Antibody Fv variants against a Tctex-type 1 dynein light chain

The target is dynein light chain Tctex-type 1 from Rhabditida, and the binder is an antibody Fv. Every structure and every effect on binding here comes from computational prediction, with nothing measured.

Target sequence: MAENSAHVEIPGAPLNHEVQSISKEALDNIIGNSAYQHLTTNQWSQQAVETITTSLVKLNKPYKYIVTCVIMQTNTGAGLSVSSTCYWDKSTDLSFTVRWENKSVVTIVNVFAVAI

Starting design: VH: DVQLQESGPSLVKPSQTLSLTCSVTGDVIGIFIFSWIRKFPGNRLEYMGYVNYEGDTDYNPSLKSRISITRDTSKNQYYLDLNSVTTEDTATYYCANLARGYWGQGTLVTVSA VL: DIVLTQSPATLSVTPGNSVSLSCRASQSVGDSLHWYQQKSHESPRLLIKYASMLASGIPSRFSGSGSGTDFTLSINSVETEDFGMYFCQQSFDSPDTFGGGTKLEIK

Computed backbone of the complex, before any changes:
């Protein structure tokens, strides 16, 4: 899968480095170096989206946020493809993708920031 | 900001249990994992383990039979118990949140007869 | 355990000059490699998270690069307050491990 990344800066919007830092700190705090566990993975993803959303709101920017989190076990031979699209105001609204991993899991977080 | 502070005895006799407390003050929102790390004479750092917001633990396998990390969320305190200590457990002990880079000041514990 | 090897063990530098410190992992850690500074009788201070993300409050003369197994901490125009020990740490695989450190000292 080819990955395109473009980081657009819009005045008043969250910056890519803020979203990367918030998301990776949350995932590191929630998952850390833990091995994949079927019973706990749902808790990890739920806690991650709640924590990331709370931290984004604390930036005190005039934006609404939609946060998704996908967690996949590594080394299973399975592939993962995640796509999204938006019909919105491209001059004010933007999205961010954060990839985080440890030996056991890969996590993809998408943050959609929609101006108020 | 968050402040972490270790407390406990500075001298423990061999075969006893080393017990330390990490007291946490300040804004703990978004801080879910508290770790214990120790630094031996000679500047070697060793991760010991953590406890998370639900009470789950992860321990360094080298210590797993001797270590217990627990918490009391009503007091914002986190505890390290290391059983059956020897002089090789002499080190400076830190509590930390590694995700945010918050560390306590460290407390030197000497194990000596 | 993932072994982190730091080199050189000691680095002498005149203030104002730039330096690079190396950390090599025994197996890939992705970008889960972090850098700390520790001065005598102080606790470690986080400098860089995830290979290249500058921690809050850290001067921009510090920077990090690398991925996989080879990582570098760079200090542009070293200041007298920068002397001390530097450690790398990986958080990719349990247990977390630290490098043996590089001592940065005045030449």
């Amino acid at each position: 899968m080819a990955e395109n990344s473009a980081h657009v800066e819009i005045p008043g919007a969250p910056l890519n480095h803020e979203v990367q830092s918030i998301s990776k700190e949350a995932l590191d705090n929630i998952i850390g170096n833990s091995a994949y566990q079927h019973l706990t993975t749902n808790q990890w993803s739920q806690q991650a989206v709640e924590t990331i959303t709370t931290s984004l709101v604390k930036l005190n920017k005039p934006y609404k946020y939609i946060v998704t989190c996908v967690i996949m076990q590594t080394n299973t031979g399975a592939g993962l493809s995640v796509s999204s699209t938006c019909y919105w105001d491209k001059s004010t609204d933007l999205s961010f993708t954060v990839r985080w991993e440890n030996k056991s899991v890969v996590t993809i977080v998408n943050v959609f920031a929609v101006a108020i | 900001d968050v402040q972490l502070q270790e407390s406990g005895p500075s001298l423990v006799k061999p075969s006893q249990t080393l017990s330390l407390t990490c007291s946490v003050t300040g804004d703990v929102i978004g801080i879910f994992i508290f770790s214990w790390i120790r630094k031996f004479p000679g500047n070697r750092l060793e991760y010991m383990g953590y406890v998370n917001y639900e009470g789950d633990t992860d321990y360094n396998p080298s210590l797993k039979s001797r270590i217990s990390i627990t918490r009391d969320t009503s007091k914002n305190q986190y505890y390290l118990d290391l059983n059956s200590v020897t002089t090789e457990d002499t080190a400076t002990y830190y509590c930390a949140n590694l995700a945010r880079g918050y560390w306590g000041q460290g407390t030197l514990v000497t194990v000596s007869a | 355990d993932i072994v982190l090897t730091q080199s050189p063990a000691t680095l002498s530098v005149t203030p104002g000059n730039s330096v690079s410190l190396s950390c090599r992992a025994s197996q890939s850690v992705g970008d889960s490699l972090h850098w700390y500074q520790q001065k005598s009788h102080e606790s470690p201070r986080l400098l860089i998270k995830y290979a290249s993300m500058l921690a809050s409050g850290i001067p921009s003369r510090f920077s990090g690069s690398g991925s996989g197994t080879d990582f570098t901490l760079s200090i542009n125009s070293v200041e007298t307050e920068d002397f001390g020990m530097y450690f790398c740490q990986q958080s990719f695989d349990s247990p977390d491990t630290f490098g043996g450190g590089t001592k940065l000292e005045i030449k």

Numbering runs sequentially along each chain. Binder residues are marked heavy or light, and all others belong to the target.

The starting design sits across a target helix. The backbone of heavy G30, F32 and I33 hydrogen bonds to N29, as does heavy N97. Along that helix, light D31 forms a salt bridge with K24, heavy R100 with E25, and light K49 with D28. Light Y50 lies against K24, D28 and W100, while light F92 and D93 meet the end of a strand and the loop residue K103. Each variant is compared with the parent sequence, the best design so far.

Variant 1 has heavy G to L at position 30 and light F to Y at position 92. Predicted binding versus the parent sequence: equivalent. Heavy L30 keeps the hydrogen bond to N29, which uses only its backbone. Light Y92 keeps the ring against E101, N102 and K103, although light S94 stops packing on N33. Neither mutation is kept.

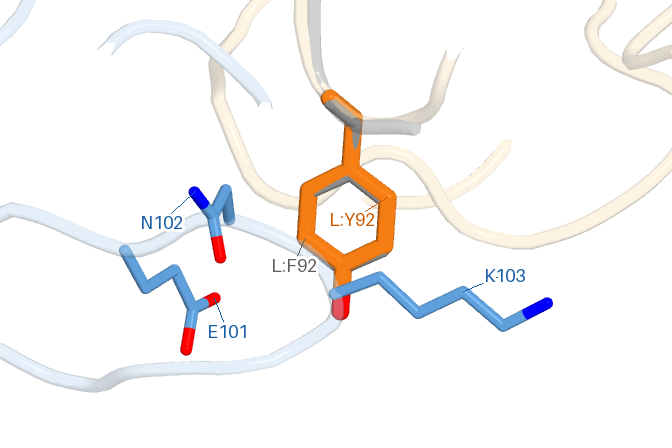
Light F to Y at position 92 beside E101, N102 and K103, with the old side chain gray, the new one orange and target residues blue. Throughout, dashed lines are the polar contacts of just the one model drawn; the text follows the consensus of the predictions, so the two can differ.

Variant 2 has heavy F to Y at position 32 and light D to N at position 93. Our model estimates that the pair greatly diminishes binding, and it cannot place the antibody reliably. Heavy F32 normally packs against N29, I30, Q47 and T51, where a hydroxyl might fit poorly. Light N93 lacks the charge that pairs D93 with K103. Either could be responsible, and both are dropped.

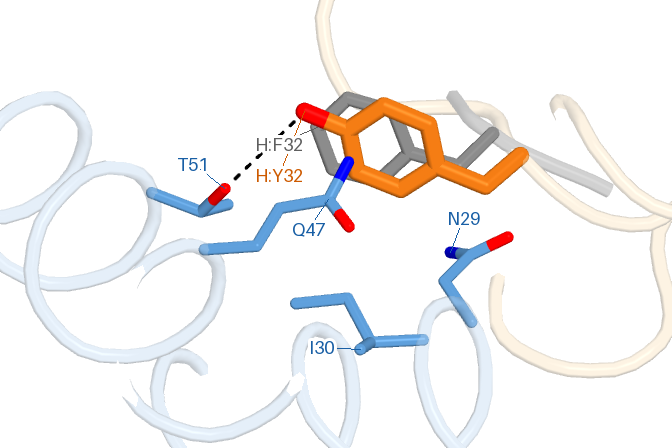
Heavy F to Y at position 32, with N29, I30, Q47 and T51.

Variant 3, heavy I to M at position 29, is expected to bind on par with the parent sequence. Both side chains only graze K58, so this CDR-H1 position seems to offer little to gain or lose. Isoleucine stays.

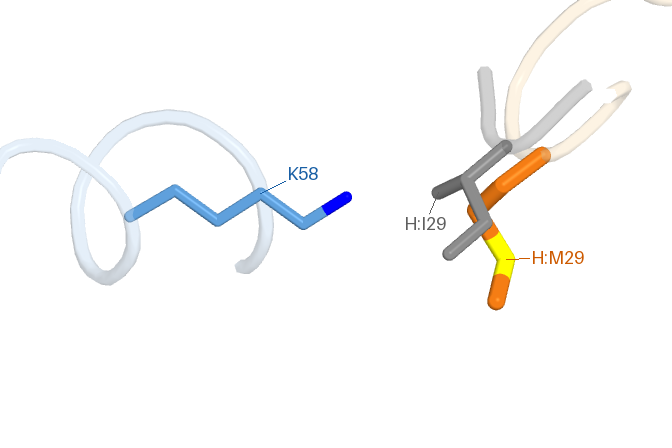
Heavy I to M at position 29, with K58.

Variant 4 has heavy I to L at position 31 and light S to N at position 94. The computed result is a tie with the parent sequence. Heavy position 31 brushes N29 with either residue. Light position 94 goes from packing on N33 to a marginal contact, apparently at little cost. Neither mutation is adopted.

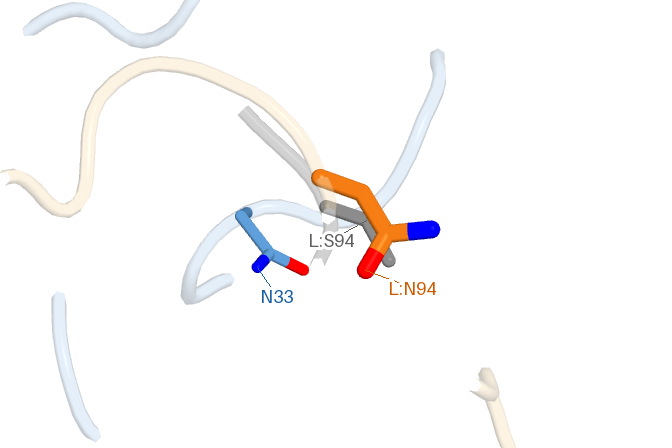
Light S to N at position 94, with N33.

Variant 5 has heavy R to K at position 100 and light G to S at position 30. Our model estimates that together they boost binding. Heavy K100, in CDR-H3, preserves the salt bridge to E25. In CDR-L1, light G30 hardly reaches E101, whereas serine packs against it and forms a hydrogen bond, as suits a hydroxyl beside a carboxylate. That contact is a plausible source of the gain, though neither mutation is tested alone. This becomes the parent sequence.

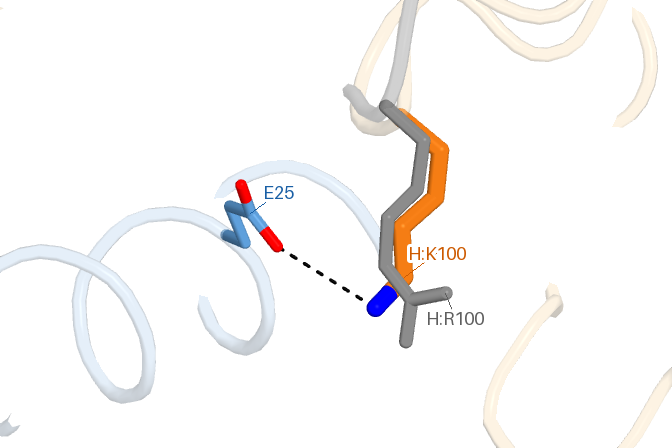
Heavy R to K at position 100, with E25.

Variant 6, with light Y to E at position 50 and light F to Q at position 92, is expected to bind far more weakly than the parent sequence. No dependable pose emerges. The mutations remove one ring from K24, D28 and W100 and another from E101, N102 and K103. Glutamate would also bring negative charge close to D28. Lost packing and repulsion may both matter, and the two rings stay.

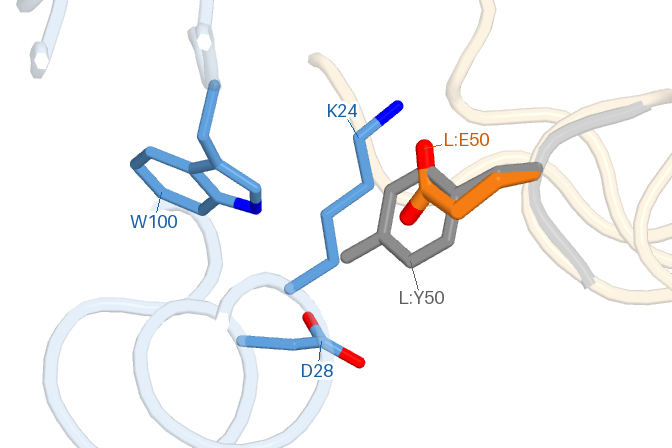
Light Y to E at position 50, overlaid on the parent pose, with K24, D28 and W100.

Variant 7 has heavy G to M at position 30 and light S to Y at position 32. Predicted binding relative to the parent sequence: worse. Heavy M30 trades the backbone bond to N29 for packing on T51 and T54. Light Y32, replacing a serine that skims E101, packs on W100 and E101 and bonds to the backbone of R99 and E101.

Its neighbors change too. Light S30 stops packing on E101, light Y50 swaps its bond to W100 for one to the K24 backbone, and light K49 moves from D28 to E25. The added bulk seems to displace useful contacts, and the variant is dropped.

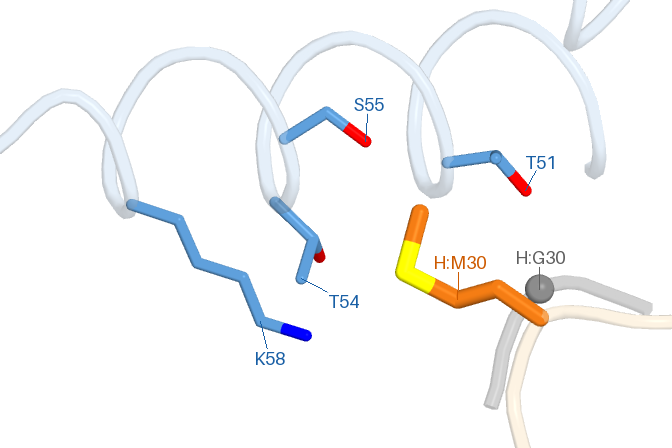
Heavy G to M at position 30, with T51, T54, S55 and K58.

Variant 8 has heavy Y to L at position 50 and heavy A to L at position 99. The model estimates a large loss of binding. Heavy L50 has no hydroxyl to bond with S34 and loses steady contact with the target. Heavy L99 still packs on D28 and N29, but heavy G30 and F32 lose their backbone bonds to N29. Leucine may crowd that spot, though its effect is not isolated. The parent sequence stands.

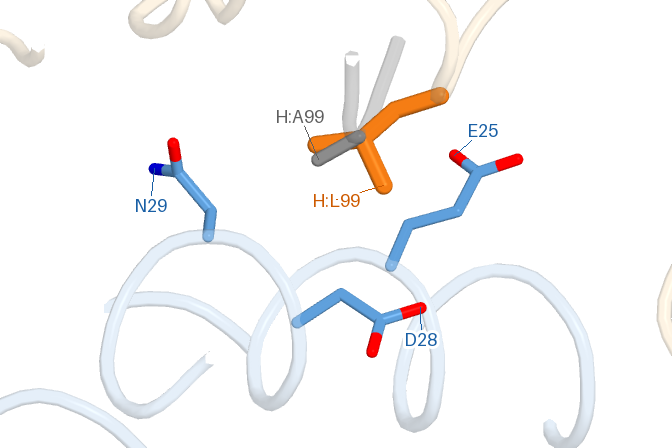
Heavy A to L at position 99, with E25, D28 and N29.

Variant 9, heavy I to L at position 33, will presumably match the parent sequence in predicted binding. The backbone bond to N29 persists, and the similarly sized leucine packs there as isoleucine does. The mutation is not kept.

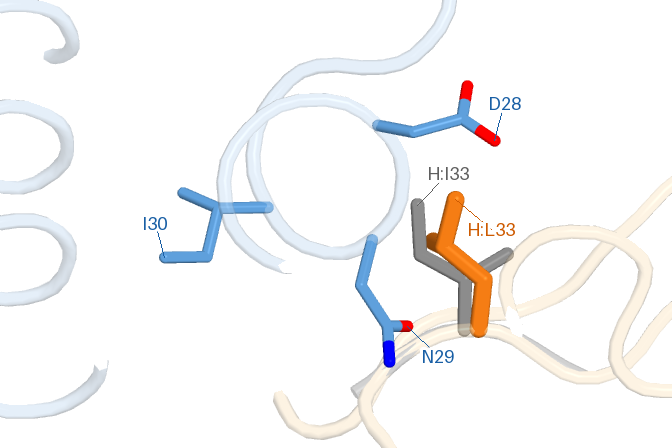
Heavy I to L at position 33, with D28, N29 and I30.

Variant 10 is light S to R at position 91. Computed binding against the parent sequence: better. This CDR-L3 serine makes only glancing contact with D28, G32 and N33, while the long, positive arginine forms a salt bridge with D28. Light K49 shifts from D28 to pair with E25 and bond to S21, and light Q27 gains a hydrogen bond to K103. The light chain now has a partner for each of the two acids, which probably explains the gain. This is the new parent sequence.

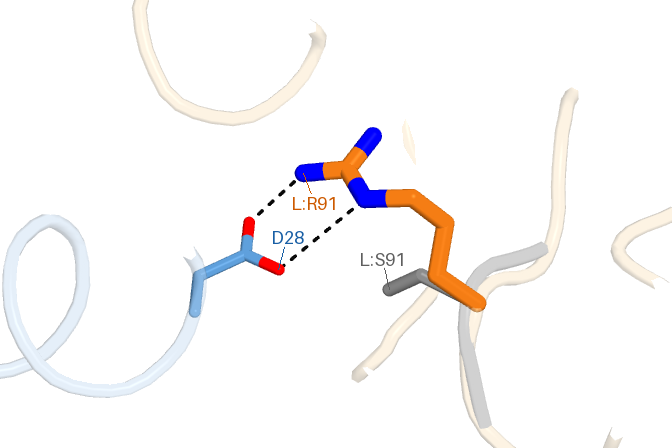
Light S to R at position 91, with D28.

Variant 11 has heavy I to G at position 31 and light D to G at position 31. Our model estimates that they diminish binding. Light G31 forfeits the salt bridge to K24. Heavy position 31 remains marginal at N29, but heavy F32 stops packing on I30 and Q47, and heavy A99 on N29. The lost charge pair and a more flexible CDR-H1 are both possible causes. Both mutations are discarded.

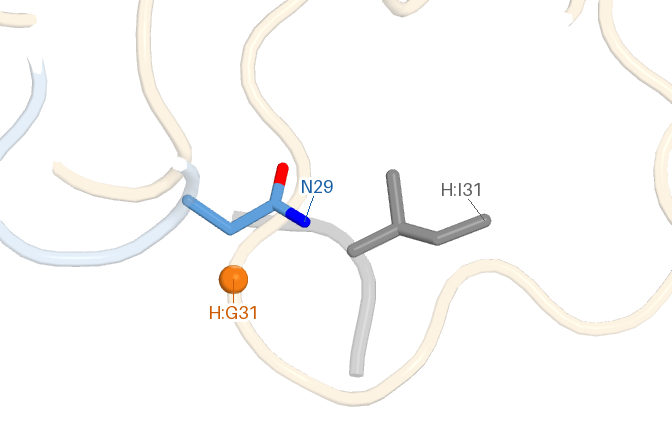
Heavy I to G at position 31, with N29.

Variant 12, with heavy L to Q at position 98 and light R back to S at position 91, is expected to bind much more weakly than the parent sequence. The salt bridge from light position 91 to D28 disappears. Heavy position 98 has no lasting target contact with either residue, yet its neighbors heavy A99 and K100 lose packing on N29 and E25. Glutamine may therefore add to the damage by unsettling CDR-H3. Neither mutation is kept.

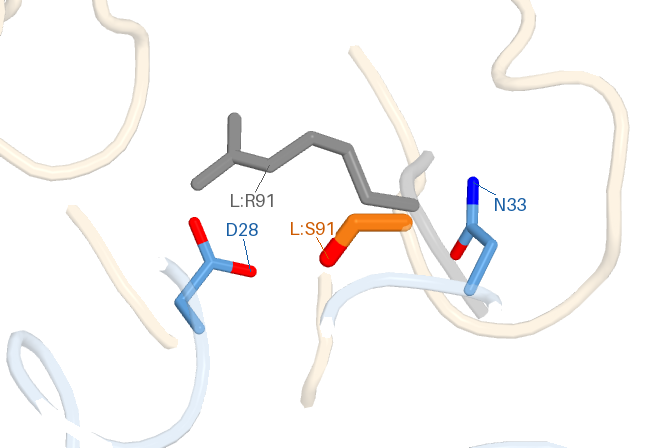
Light R to S at position 91, with D28 and N33.

Variant 13 has heavy I to H at position 33 and heavy A to K at position 99. Predicted binding versus the parent sequence: far worse. Heavy K99 gains a salt bridge to D28 and heavy H33 still packs on N29, but heavy positions 30, 32 and 33 all lose their backbone bonds to N29. As in variant 8, a larger residue at heavy position 99 accompanies the loss of such bonds. This suggests limited room, although both cases involve a second mutation. The variant is dropped.

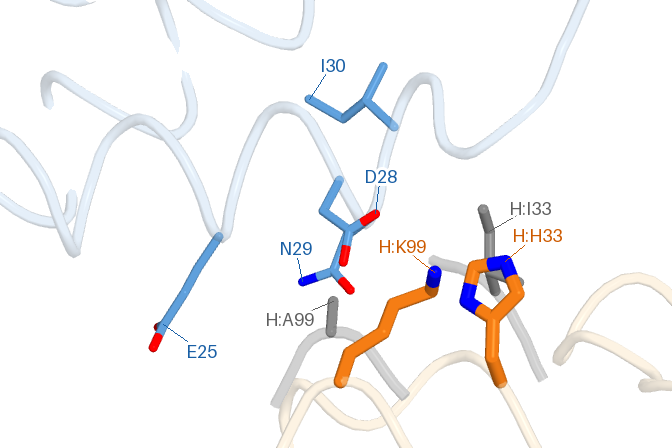
Heavy A to K at position 99 and heavy I to H at position 33, with E25, D28, N29 and I30.

Variant 14 is light R to N at position 91. The model estimates that it weakens binding. Asparagine offers D28 a neutral hydrogen bond in place of the salt bridge. Light K49 returns to D28, giving up E25 and S21, and light Q27 lets go of K103. This single mutation suggests that arginine's charge and reach matter, so light R91 stays.

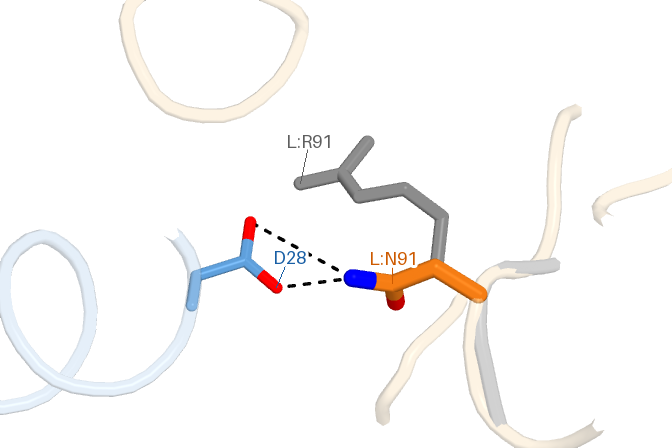
Light R to N at position 91, with D28.

Variant 15, light F to Y at position 92 on its own, is expected to bind about as well as the parent sequence. Packing on E101, N102 and K103 is unchanged, as is the backbone-to-backbone bond with K103. The hydroxyl appears to add nothing, and phenylalanine stays.

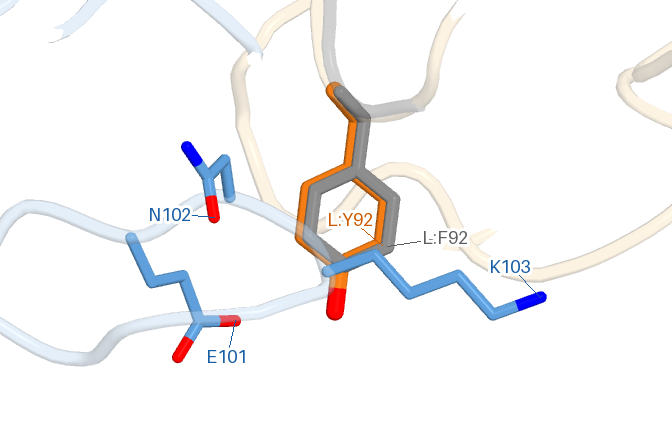
Light F to Y at position 92, with E101, N102 and K103.

Variant 16 is heavy D to Q at position 58. Computed binding is level with the parent sequence. This CDR-H2 aspartate only skims N33, and the longer glutamine skims both N33 and S34 without bonding to either. It is not adopted.

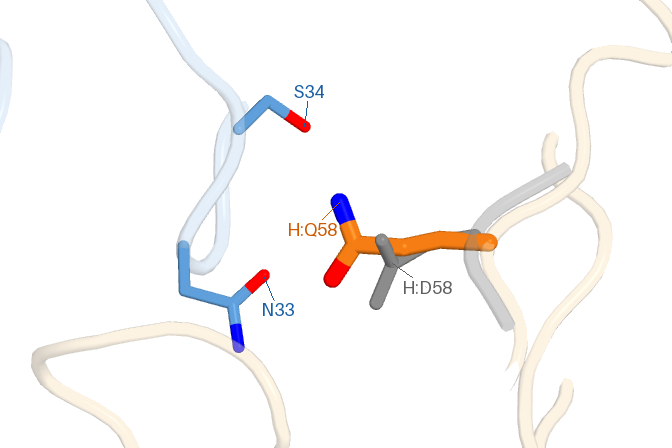
Heavy D to Q at position 58, with N33 and S34.

Variant 17 has heavy F to G at position 32 and heavy E to L at position 54. Our model estimates that the pair boosts binding. Heavy E54 scarcely meets Q43, whereas leucine packs on T40 and Q43. Heavy G32 gives up the ring's packing and the backbone bond to N29. Heavy G30 also loses its bond to N29, and heavy K100 its salt bridge to E25.

In exchange, heavy Y53 packs on I30, heavy Y50 bonds to N33, and heavy I33 adds a backbone-to-backbone bond with N29. Removing the ring may let CDR-H2 settle closer, but the two mutations cannot be credited separately. Both are kept.

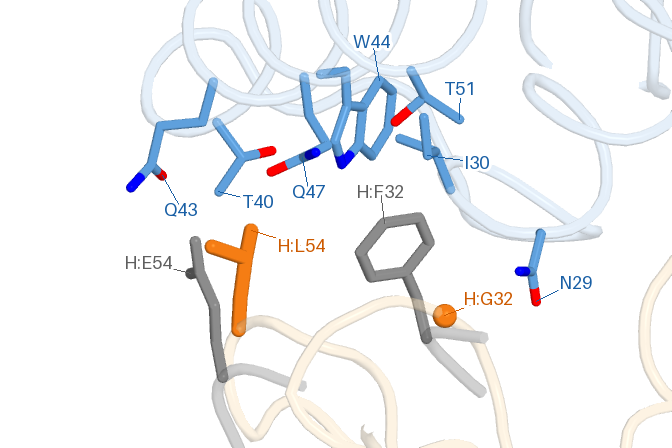
Heavy F to G at position 32 and heavy E to L at position 54, with N29, I30, T40, Q43, W44, Q47 and T51.

Variant 17 is the best design overall, with a confidently modelled interface and far better predicted binding than the start. It carries heavy G32, L54 and K100 and light S30 and R91.

Final design: VH: DVQLQESGPSLVKPSQTLSLTCSVTGDVIGIGIFSWIRKFPGNRLEYMGYVNYLGDTDYNPSLKSRISITRDTSKNQYYLDLNSVTTEDTATYYCANLAKGYWGQGTLVTVSA VL: DIVLTQSPATLSVTPGNSVSLSCRASQSVSDSLHWYQQKSHESPRLLIKYASMLASGIPSRFSGSGSGTDFTLSINSVETEDFGMYFCQQRFDSPDTFGGGTKLEIK

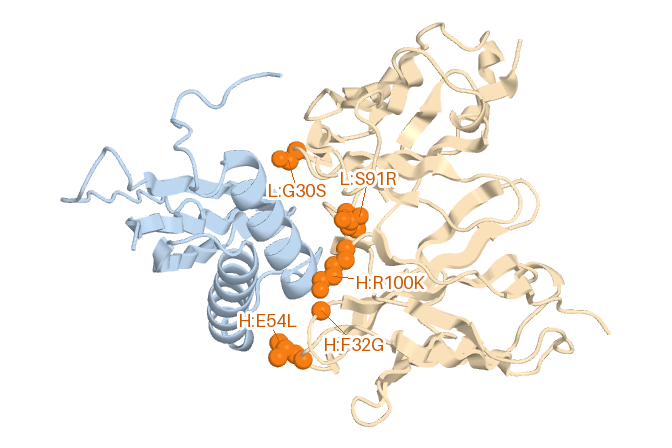
The final complex, with the target pale blue, the binder pale orange and side chains that differ from the start as orange spheres.

For this target, the predictions favor matching the charges along the helix. The clearest case is arginine at light position 91 for D28, which leaves light K49 to pair with E25. The best design also keeps acids at light positions 31 and 93 for K24 and K103, and a hydroxyl at light position 30 for E101. It retains tyrosine at light position 50 against W100, and a ring at light position 92, where F and Y do equally well.

On the heavy side, the predictions favor holding N29 with the backbone of an aliphatic residue at position 33, alongside N97 and a small A99. Heavy Y50 bonds to N33 and S34, and heavy Y53 and L54 cover the patch of I30, T40, Q43, W44 and Q47, with glycine at heavy position 32.

The clearest thing to avoid is a short, neutral residue at light position 91. Paired mutations also argue, less directly, against bulk at heavy position 99 or light position 32, a polar heavy position 98, and removing the interface acids or the rings at light 50, light 92 and heavy 50. Swaps at the fringe, such as heavy positions 29 and 58, leave predicted binding about the same.